A phenylalanine on a surface loop, with a proline beside it, gives this binding site a hydrophobic landmark, while other loops nearby carry acidic side chains. The target is PTS glucose transporter subunit IIA from Erysipelotrichales, and the binder is an antibody Fv.

Target sequence: MFKFLKNKSKKKILAPSEGYLMDLKSSKDELFSQKTLGDGFYIKMSDDKVYSPINGVVVSVFPTNHAFCIKGHNGEEIMVHIGVDTNLLNNGVIESKFKKGDEISEGDLLAEINLEEFKRLRIDAEVYVFILNNLEIDKDYRNDKSYVYDGDCILEMKE

Starting design: VH: QVHLQQSGAELMKPGASVKISCKASGYTFTDYKMEWVKQRPGHGLEWIGDIYPGNGKTNYNENFKGKATFTADSSSNTAYMQLSSLTSEDSAVYYCARANRSSDFVFLYWGQGTLVTVSA VL: DIVMTQSPSSLTVTAGEKVTMSCKSSQSDNEYYSYSLLLTWYQQIPGQPPKLLIYWLSIRYSGVPDRFTGSGSGTDFTLTINSVQAEDLAVYYCQNYYNNTVTFGAGTKLELK

Predicted structure:
Amino acid sequence: MFKFLKNKSKKKILAPSEGYLMDLKSSKDELFSQKTLGDGFYIKMSDDKVYSPINGVVVSVFPTNHAFCIKGHNGEEIMVHIGVDTNLLNNGVIESKFKKGDEISEGDLLAEINLEEFKRLRIDAEVYVFILNNLEIDKDYRNDKSYVYDGDCILEMKE
Amino acid sequence: QVHLQQSGAELMKPGASVKISCKASGYTFTDYKMEWVKQRPGHGLEWIGDIYPGNGKTNYNENFKGKATFTADSSSNTAYMQLSSLTSEDSAVYYCARANRSSDFVFLYWGQGTLVTVSA
Amino acid sequence: DIVMTQSPSSLTVTAGEKVTMSCKSSQSDNEYYSYSLLLTWYQQIPGQPPKLLIYWLSIRYSGVPDRFTGSGSGTDFTLTINSVQAEDLAVYYCQNYYNNTVTFGAGTKLELK
């Protein structure tokens, strides 16, 4: 017997992957490091799986499955962006079963990357989480260069 | 600071070839696509194509296949575009632009432009 | 081939007016991918190279005033300038991206009375 109150009572942003959590300022991409898309974080991935950082609806999926926009049930608008060198991606390097309109729960497997292809293409395995709609942070658990596990709470957003 | 410095204006005769340079500084040249864009007087922007200096891969607009050829010299951080068999339709300002990595459809930094004039 | 159609080709307005210009793409989204979200706008001030204004359909680049708004869905997109300023005198280009191919619209020239 699960309760729907868990989803409603929390505006948490979870780590989408296992690895080293990094401040956006360290990103090699200027648009990411300047926070033009918004505040957030990224993870130098230690694994090949990307999990949803929130409960919500997938509202956009970008070609090659390298970026997803998820609208949270509490008004969060999140982008999950996989990798930086998108010009090197081919179809099938990032796989996902999610499409526009699908419901998604925190911790669901959003995407899976082919790490051998990332290495062959010289693409760094990084996953970014951006908060697109200027929500204020209530609790900030970001610790630059710390090791995190998927599902660890990184941010709690204000109502 | 990212900077793209293009070669100077060219006055050319029909049938000749011209090579335009775009020297990059302030970033790792081999990590980013270099884009080429044409702008005729009174016309809009027209994408010619790009080159990824890291592996030499090129993409050309179909309208410029056989007209434009891209090369890159990583030792000098310079991208080149050669235009062949010049006609009056090739008279334009030509820009190089560096694509963003994560949004590689975004042309974030632009050179100052190179005017090519093809006289009768 | 993708066709990008911008209208009107030119606009003359009074400073302080709200301006809306249109960009239409021959490429639509499909069930799986949101191609429309790659829609990009550039501003070209006379005598200067183009510069990034809006990307990801609606995200303003750093330093772009909030009077600029990109919007749209499917194949129909708009750039809105809520209160036109003298420094906004420029040509505005939309851009689509599909299958490693970039296509620009023909531009909308903004002039002040």
């Amino acid at each position: 017997m699960f309760k729907f109150l868990k989803n409603k009572s929390k505006k948490k942003i979870l780590a989408p992957s296992e690895g080293y959590l990094m401040d956006l300022k360290s990103s090699k991409d200027e648009l990411f490091s300047q926070k033009t898309l918004g505040d957030g974080f990224y993870i130098k991935m230690s694994d090949d799986k990307v999990y949803s950082p929130i409960n919500g609806v997938v509202v956009s999926v970008f070609p090659t499955n390298h970026a997803f926009c998820i609208k949270g049930h509490n008004g969060e608008e999140i982008m999950v962006h996989i990798g930086v060198d998108t010009n090197l991606l081919n179809n099938g390097v990032i796989e996902s079963k999610f499409k526009k309109g699908d419901e998604i729960s925190e911790g669901d497997l959003l995407a899976e990357i082919n790490l051998e292809e990332f290495k062959r293409l010289r693409i760094d395995a990084e996953v970014y989480v951006f908060i697109l709609n200027n929500l204020e942070i209530d609790k900030d658990y970001r610790n630059d260069k710390s090791y995190v596990y998927d599902g660890d709470c990184i941010l709690e957003m204000k109502e | 600071q990212v900077h793209l410095q293009q070669s100077g204006a060219e006055l050319m005769k029909p049938g000749a070839s011209v090579k335009i340079s775009c020297k990059a500084s302030g970033y790792t040249f081999t990590d980013y696509k270099m884009e080429w864009v044409k702008q005729r007087p009174g016309h809009g922007l027209e994408w010619i194509g790009d080159i990824y200096p890291g592996n030499g891969k090129t993409n050309y607009n179909e309208n410029f296949k056989g007209k434009a050829t891209f090369t890159a010299d990583s030792s000098s951080n310079t991208a080149y575009m050669q235009l062949s068999s010049l006609t009056s339709e090739d008279s334009a300002v030509y820009y190089c632009a560096r694509a963003n990595r994560s949004s590689d459809f975004v042309f974030l930094y632009w050179g100052q432009g190179t005017l090519v004039t093809v006289s009768a | 081939d993708i066709v990008m159609t911008q209208s009107p080709s030119s606009l003359t307005v009074t400073a302080g007016e709200k301006v809306t210009m249109s960009c239409k793409s021959s490429q639509s989204d499909n069930e799986y991918y949101s191609y429309s979200l790659l829609l990009t706008w550039y501003q070209q001030i006379p005598g200067q190279p183009p510069k990034l204004l809006i990307y990801w359909l609606s995200i303003r680049y750093s330093g772009v005033p909030d009077r600029f708004t990109g919007s749209g869905s499917g194949t129909d997109f708009t750039l809105t300038i809520n209160s036109v300023q003298a420094e906004d005198l420029a040509v505005y280009y939309c851009q689509n991206y599909y299958n490693n191919t970039v296509t620009f619209g023909a531009g909308t020239k903004l002039e002040l009375k």

All structures and binding effects here are computed predictions, with no laboratory measurement behind them. Numbering is sequential along each chain. Binder residues carry VH or VL, and unprefixed residues are the target's.

Initially, VL covers that landmark, F62 and P63, while the third VH loop reaches D29, E30 and D85. Each variant is built on the baseline, the best design so far.

The first variant combines VH D104Y with VL S34K/Y35P/S62A. VH D104 hydrogen-bonds to N87, VL S34 pairs backbones with V61, VL Y35 rests on P63, and VL S62 bonds to Q34 and T36. It scores far below the baseline. No reliable pose emerges, so distortion of the VL loop by lysine or proline is only a guess.

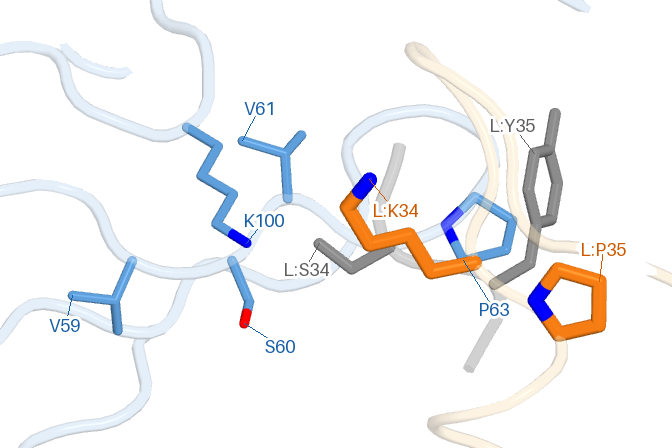
VL S34K/Y35P, with old side chains in gray, new ones in orange, and target residues including S60, V61 and P63 in blue. These views use one predicted model apiece and draw its polar contacts as dashes; the text follows the consensus of the predictions, so the two can differ.

In VH N100A/S103A/F105Y, the original asparagine bonds to D29 and contacts L31, the serine grazes T86, and the phenylalanine has no steady partner. Predicted affinity is higher, and these edits are kept. VH A100 retains L31, VH A103 brushes L31 and T86, and VH Y105 brushes F62. With a hydrogen bond lost, the contacts don't explain the gain.

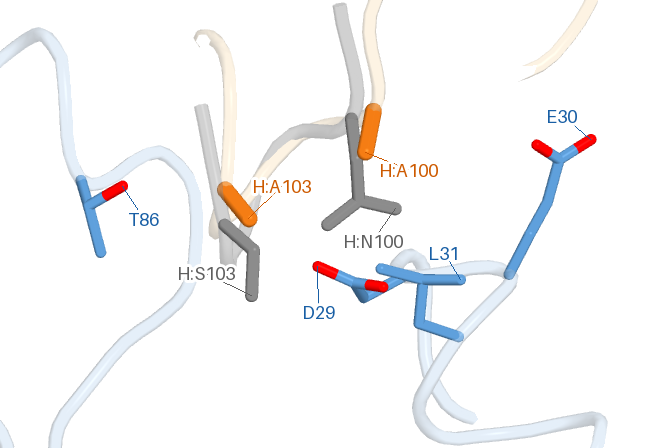
VH N100A/S103A near D29, L31 and T86.

Next, VH D104P and VL Y32N/L37D replace an aspartate bonded to N87, a tyrosine against K99, and a leucine against S60 and F62. The variant scores about level, so the baseline stays. The proline touches N87 without a hydrogen bond, while VL N32 bonds to K99 and VL D37 to S60. Gains and losses may cancel.

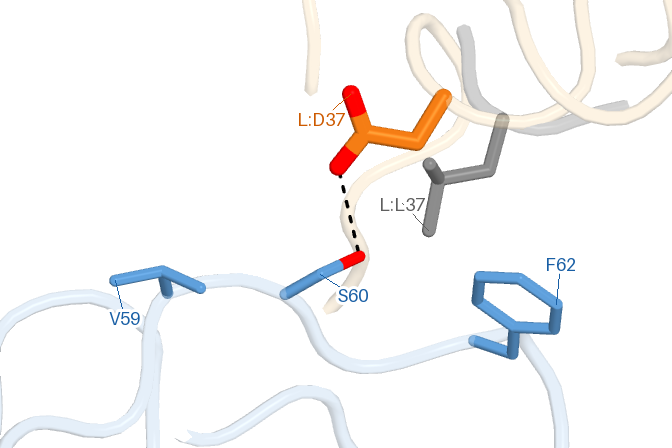
VL L37D beside V59, S60 and F62.

VH D104L with VL Y33H/Y61N changes the same aspartate, a tyrosine on V61 and P63, and another on L31. Predicted affinity is lower. The leucine cannot bond to N87, VL H33 trades V61 for a bond to N65, and VL N61 only skims L31. Reduced hydrophobic cover may contribute.

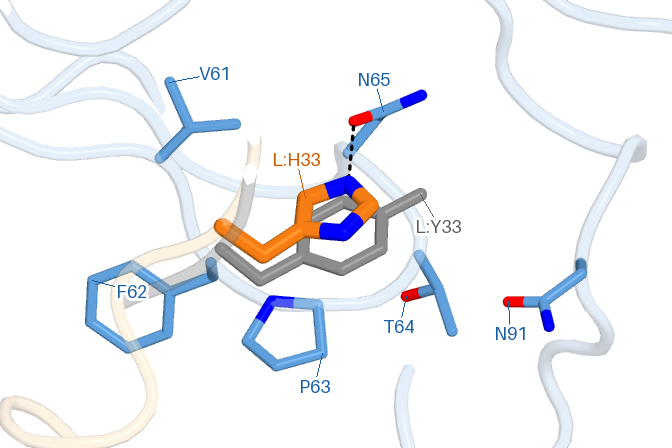
VL Y33H near V61, P63 and N65.

Another variant joins VH K33L to VL Y32N/N99D. VH K33 grazes N87, VL Y32 leans on K99, and VL N99 makes no lasting contact. Predicted affinity is essentially unchanged, and nothing is kept. VL N32 now only brushes V61 and K99, which suggests the tyrosine ring is dispensable.

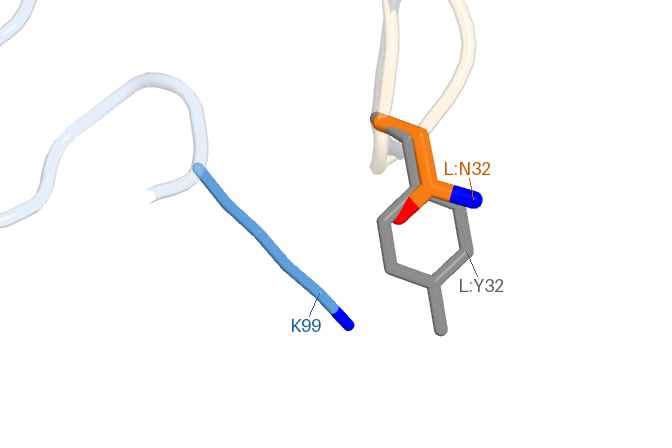
VL Y32N beside K99.

VH S102T and VL Y35H alter a serine that bonds to D29 and T86 while touching F32, and the tyrosine on P63. The pair scores below the baseline. Histidine still meets P63, while threonine keeps D29 but swaps T86 for D85. Its extra methyl may fit poorly, or the smaller ring may cover the proline less well.

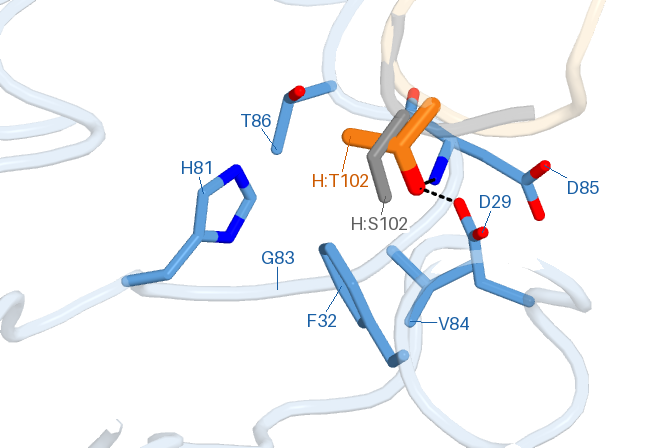
VH S102T among D29, F32, D85 and T86.

VL Y32N/L37D revisits the tyrosine on K99 and the leucine on S60 and F62. It scores above the baseline and replaces it. VL D37 hydrogen-bonds to S60, plausibly a good match of carboxylate and hydroxyl, while VL N32 makes only glancing contacts. The same pair gives no gain alongside VH D104P, so that proline appears to carry a cost.

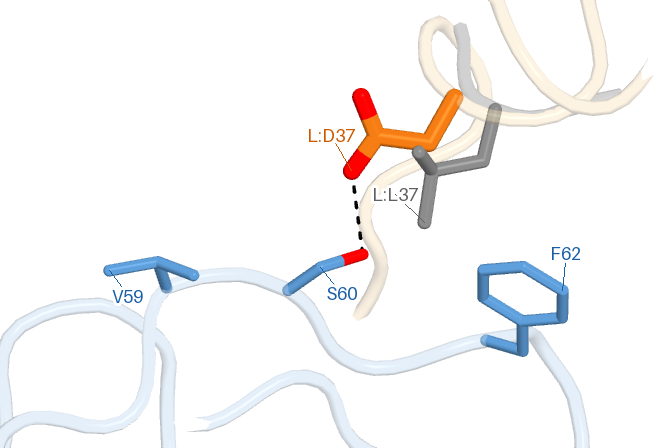
VL L37D with S60 and F62.

VH R98K/A103D comes with VL S34F/Y61F. VH R98 forms a salt bridge with E30, VL S34 bonds to the V61 backbone, VH A103 grazes L31, and VL Y61 lies against it. Predicted affinity is far lower, and the complex cannot be placed with confidence. Like the earlier lysine, phenylalanine may be too large to replace VL S34, though the other edits could also matter.

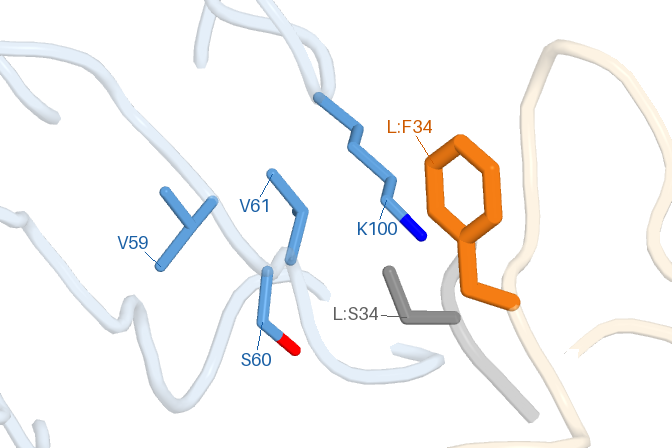
VL S34F near V59, S60 and V61.

In VH Y52M/D104S plus VL Y33N/Y55F, VH Y52 starts without a steady contact and VH D104 touches N87. VL Y33 spans V61 to T64 and bonds to N91, while VL Y55 covers L31, T36 and L37 and bonds to T36. The result is roughly a tie, leaving the baseline in place. VL N33 bonds to the F62 backbone, perhaps offsetting lost packing, and VL F55 keeps its neighbours without the hydroxyl bond.

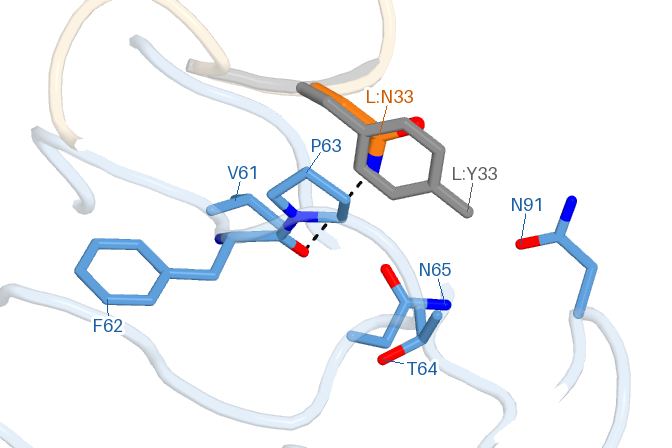
VL Y33N alongside V61, F62, P63 and T64.

VH S102N and VL E31D/D37T/L38Y change the serine at D29, a glutamate paired with K99, the aspartate at S60, and a leucine over F62 and P63. This variant scores far below the baseline. VH N102 finds new hydrogen bonds, but the K99 salt bridge and the S60 bond disappear, and VL Y38 misses F62. Those losses may outweigh any gain.

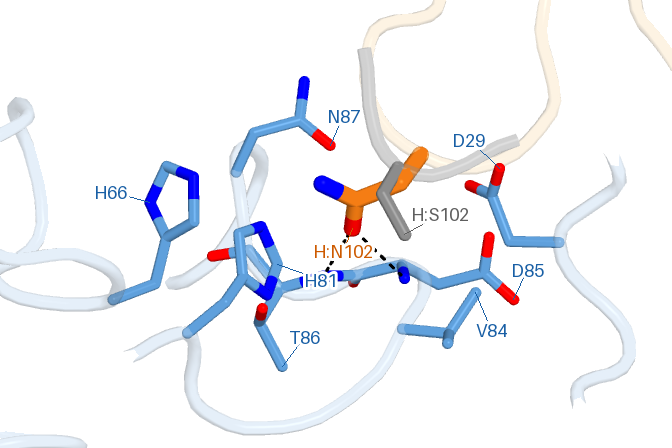
VH S102N among D29, H81, V84 and D85.

VH Y32H accompanies VL Y55L/N99D/N100G. VH Y32 skims K28 and E30, framework residue VL Y55 contacts L31, T36 and L37, and neither asparagine steadily engages the target. Predicted affinity is higher, making this the baseline. VL L55 only grazes L31 and T36, but VH Y52 gains L88, VH L108 gains E30, and VL I59 gains T36. A smaller side chain may let the surfaces settle together, although no edit is isolated.

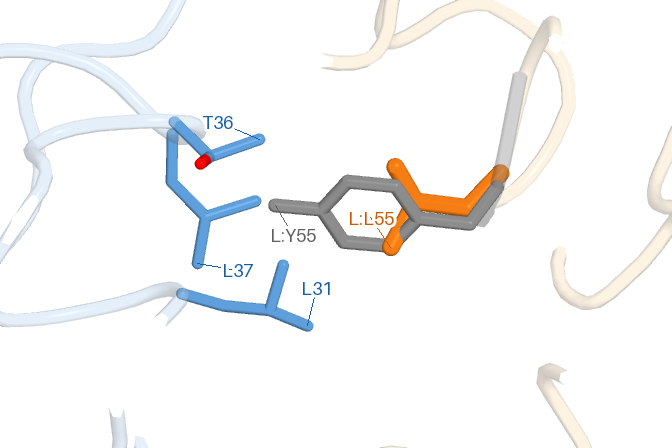
VL Y55L facing the target's L31, T36 and L37.

VH R98N with VL D37T/L38V/R60K edits the partners of E30, S60 and the F62–P63 pair, plus an arginine that brushes T36. The combination scores far below the baseline. The E30 salt bridge and S60 hydrogen bond are gone, and the shorter valine loses P63, all plausible causes.

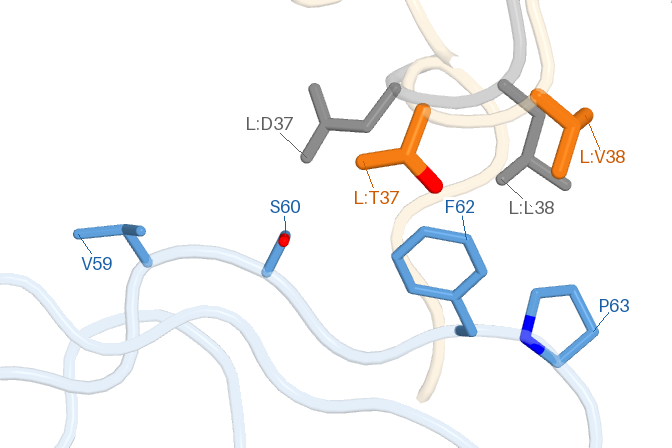
VL D37T/L38V beside S60, F62 and P63.

VL Y35M/L55I replaces the ring on P63 and the leucine lightly touching L31 and T36. Predicted affinity is much lower. Isoleucine sits against L31, but methionine finds no steady contact. Aromatic rings stack well on proline, so losing this one may be costly, though the branched isoleucine could also disturb the framework.

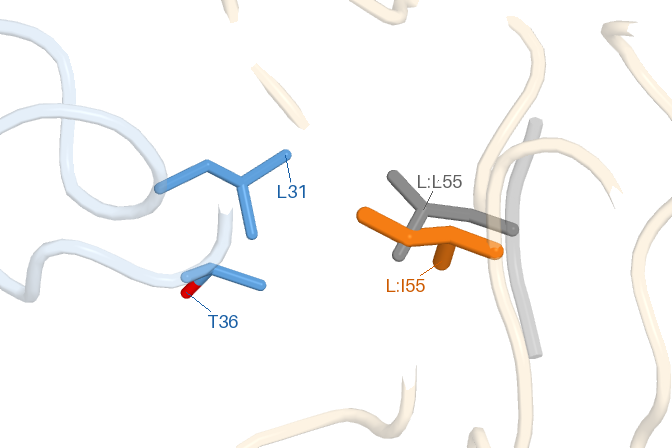
VL L55I near L31 and T36.

VH D31E and VL S34A/Y35H alter an aspartate grazing D85, the serine bonded to V61, and the tyrosine on P63. The variant scores below the baseline. VH E31 and VL H35 make no lasting contact, and alanine loses the V61 bonds, suggesting that small size alone cannot substitute for the serine hydroxyl.

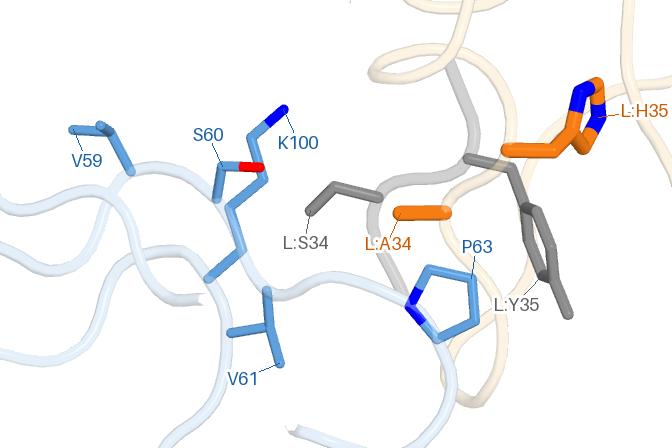
VL S34A/Y35H near S60, V61 and P63.

VH S102G with VL N32E changes the serine contacting D29, F32 and D85, and an asparagine brushing V61 and K99. Predicted affinity is lower. Glycine makes backbone bonds but gives up F32 and the side-chain bond to D29, and it may loosen the loop. The glutamate forms no salt bridge with K99.

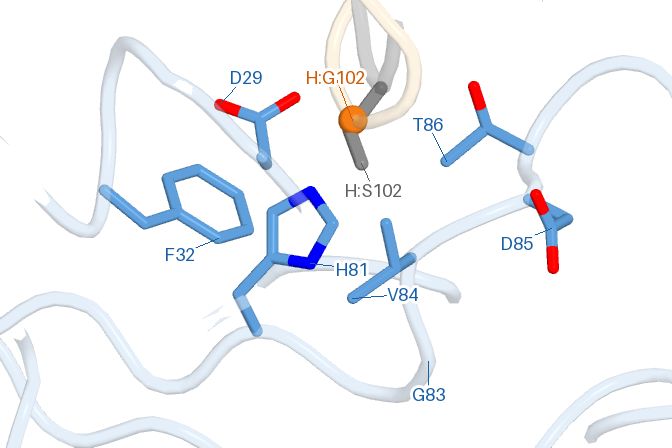
VH S102G among D29, F32, H81 and V84.

The best design overall carries VH Y32H/N100A/S103A/F105Y and VL Y32N/L37D/Y55L/N99D/N100G. It scores far above the start, with a confidently predicted interface.

Final design: VH: QVHLQQSGAELMKPGASVKISCKASGYTFTDHKMEWVKQRPGHGLEWIGDIYPGNGKTNYNENFKGKATFTADSSSNTAYMQLSSLTSEDSAVYYCARAARSADYVFLYWGQGTLVTVSA VL: DIVMTQSPSSLTVTAGEKVTMSCKSSQSDNENYSYSDLLTWYQQIPGQPPKLLILWLSIRYSGVPDRFTGSGSGTDFTLTINSVQAEDLAVYYCQNYYDGTVTFGAGTKLELK

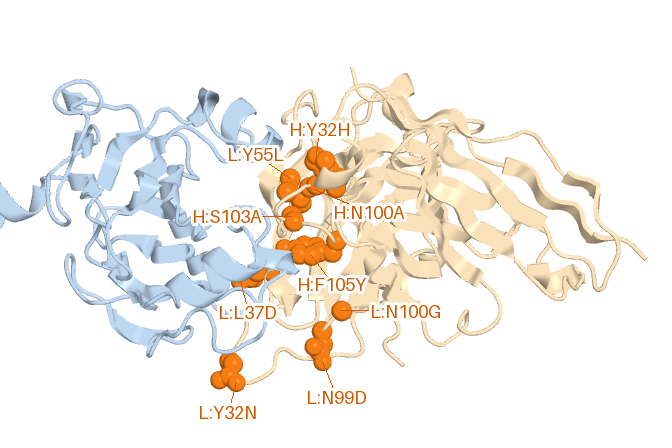
The final complex, with the target in pale blue, the binder in pale orange, and side chains that differ from the start as orange spheres.

The predictions favor hydrophobic cover for F62 and P63, supplied by VL Y33, VL Y35, VL L38 and VL W56. Along the adjoining strand they favor short polar partners, with VL S34 bonding to V61 and VL D37 to S60. The acidic loops suit VH R98 at E30, VH R101 at D85, and the small hydroxyl side chain of VH S102 at D29. Around L31, the favored arrangement has VH L108 and VL Y61 in contact and leucine at VL position 55.

The edits to avoid are proline in place of VH D104 and replacements of VH R98, VH S102, VL S34, VL Y35, VL D37 or VL L38. Every variant that replaces one of those six has lower predicted affinity, though always with other edits present, so their individual importance remains an inference.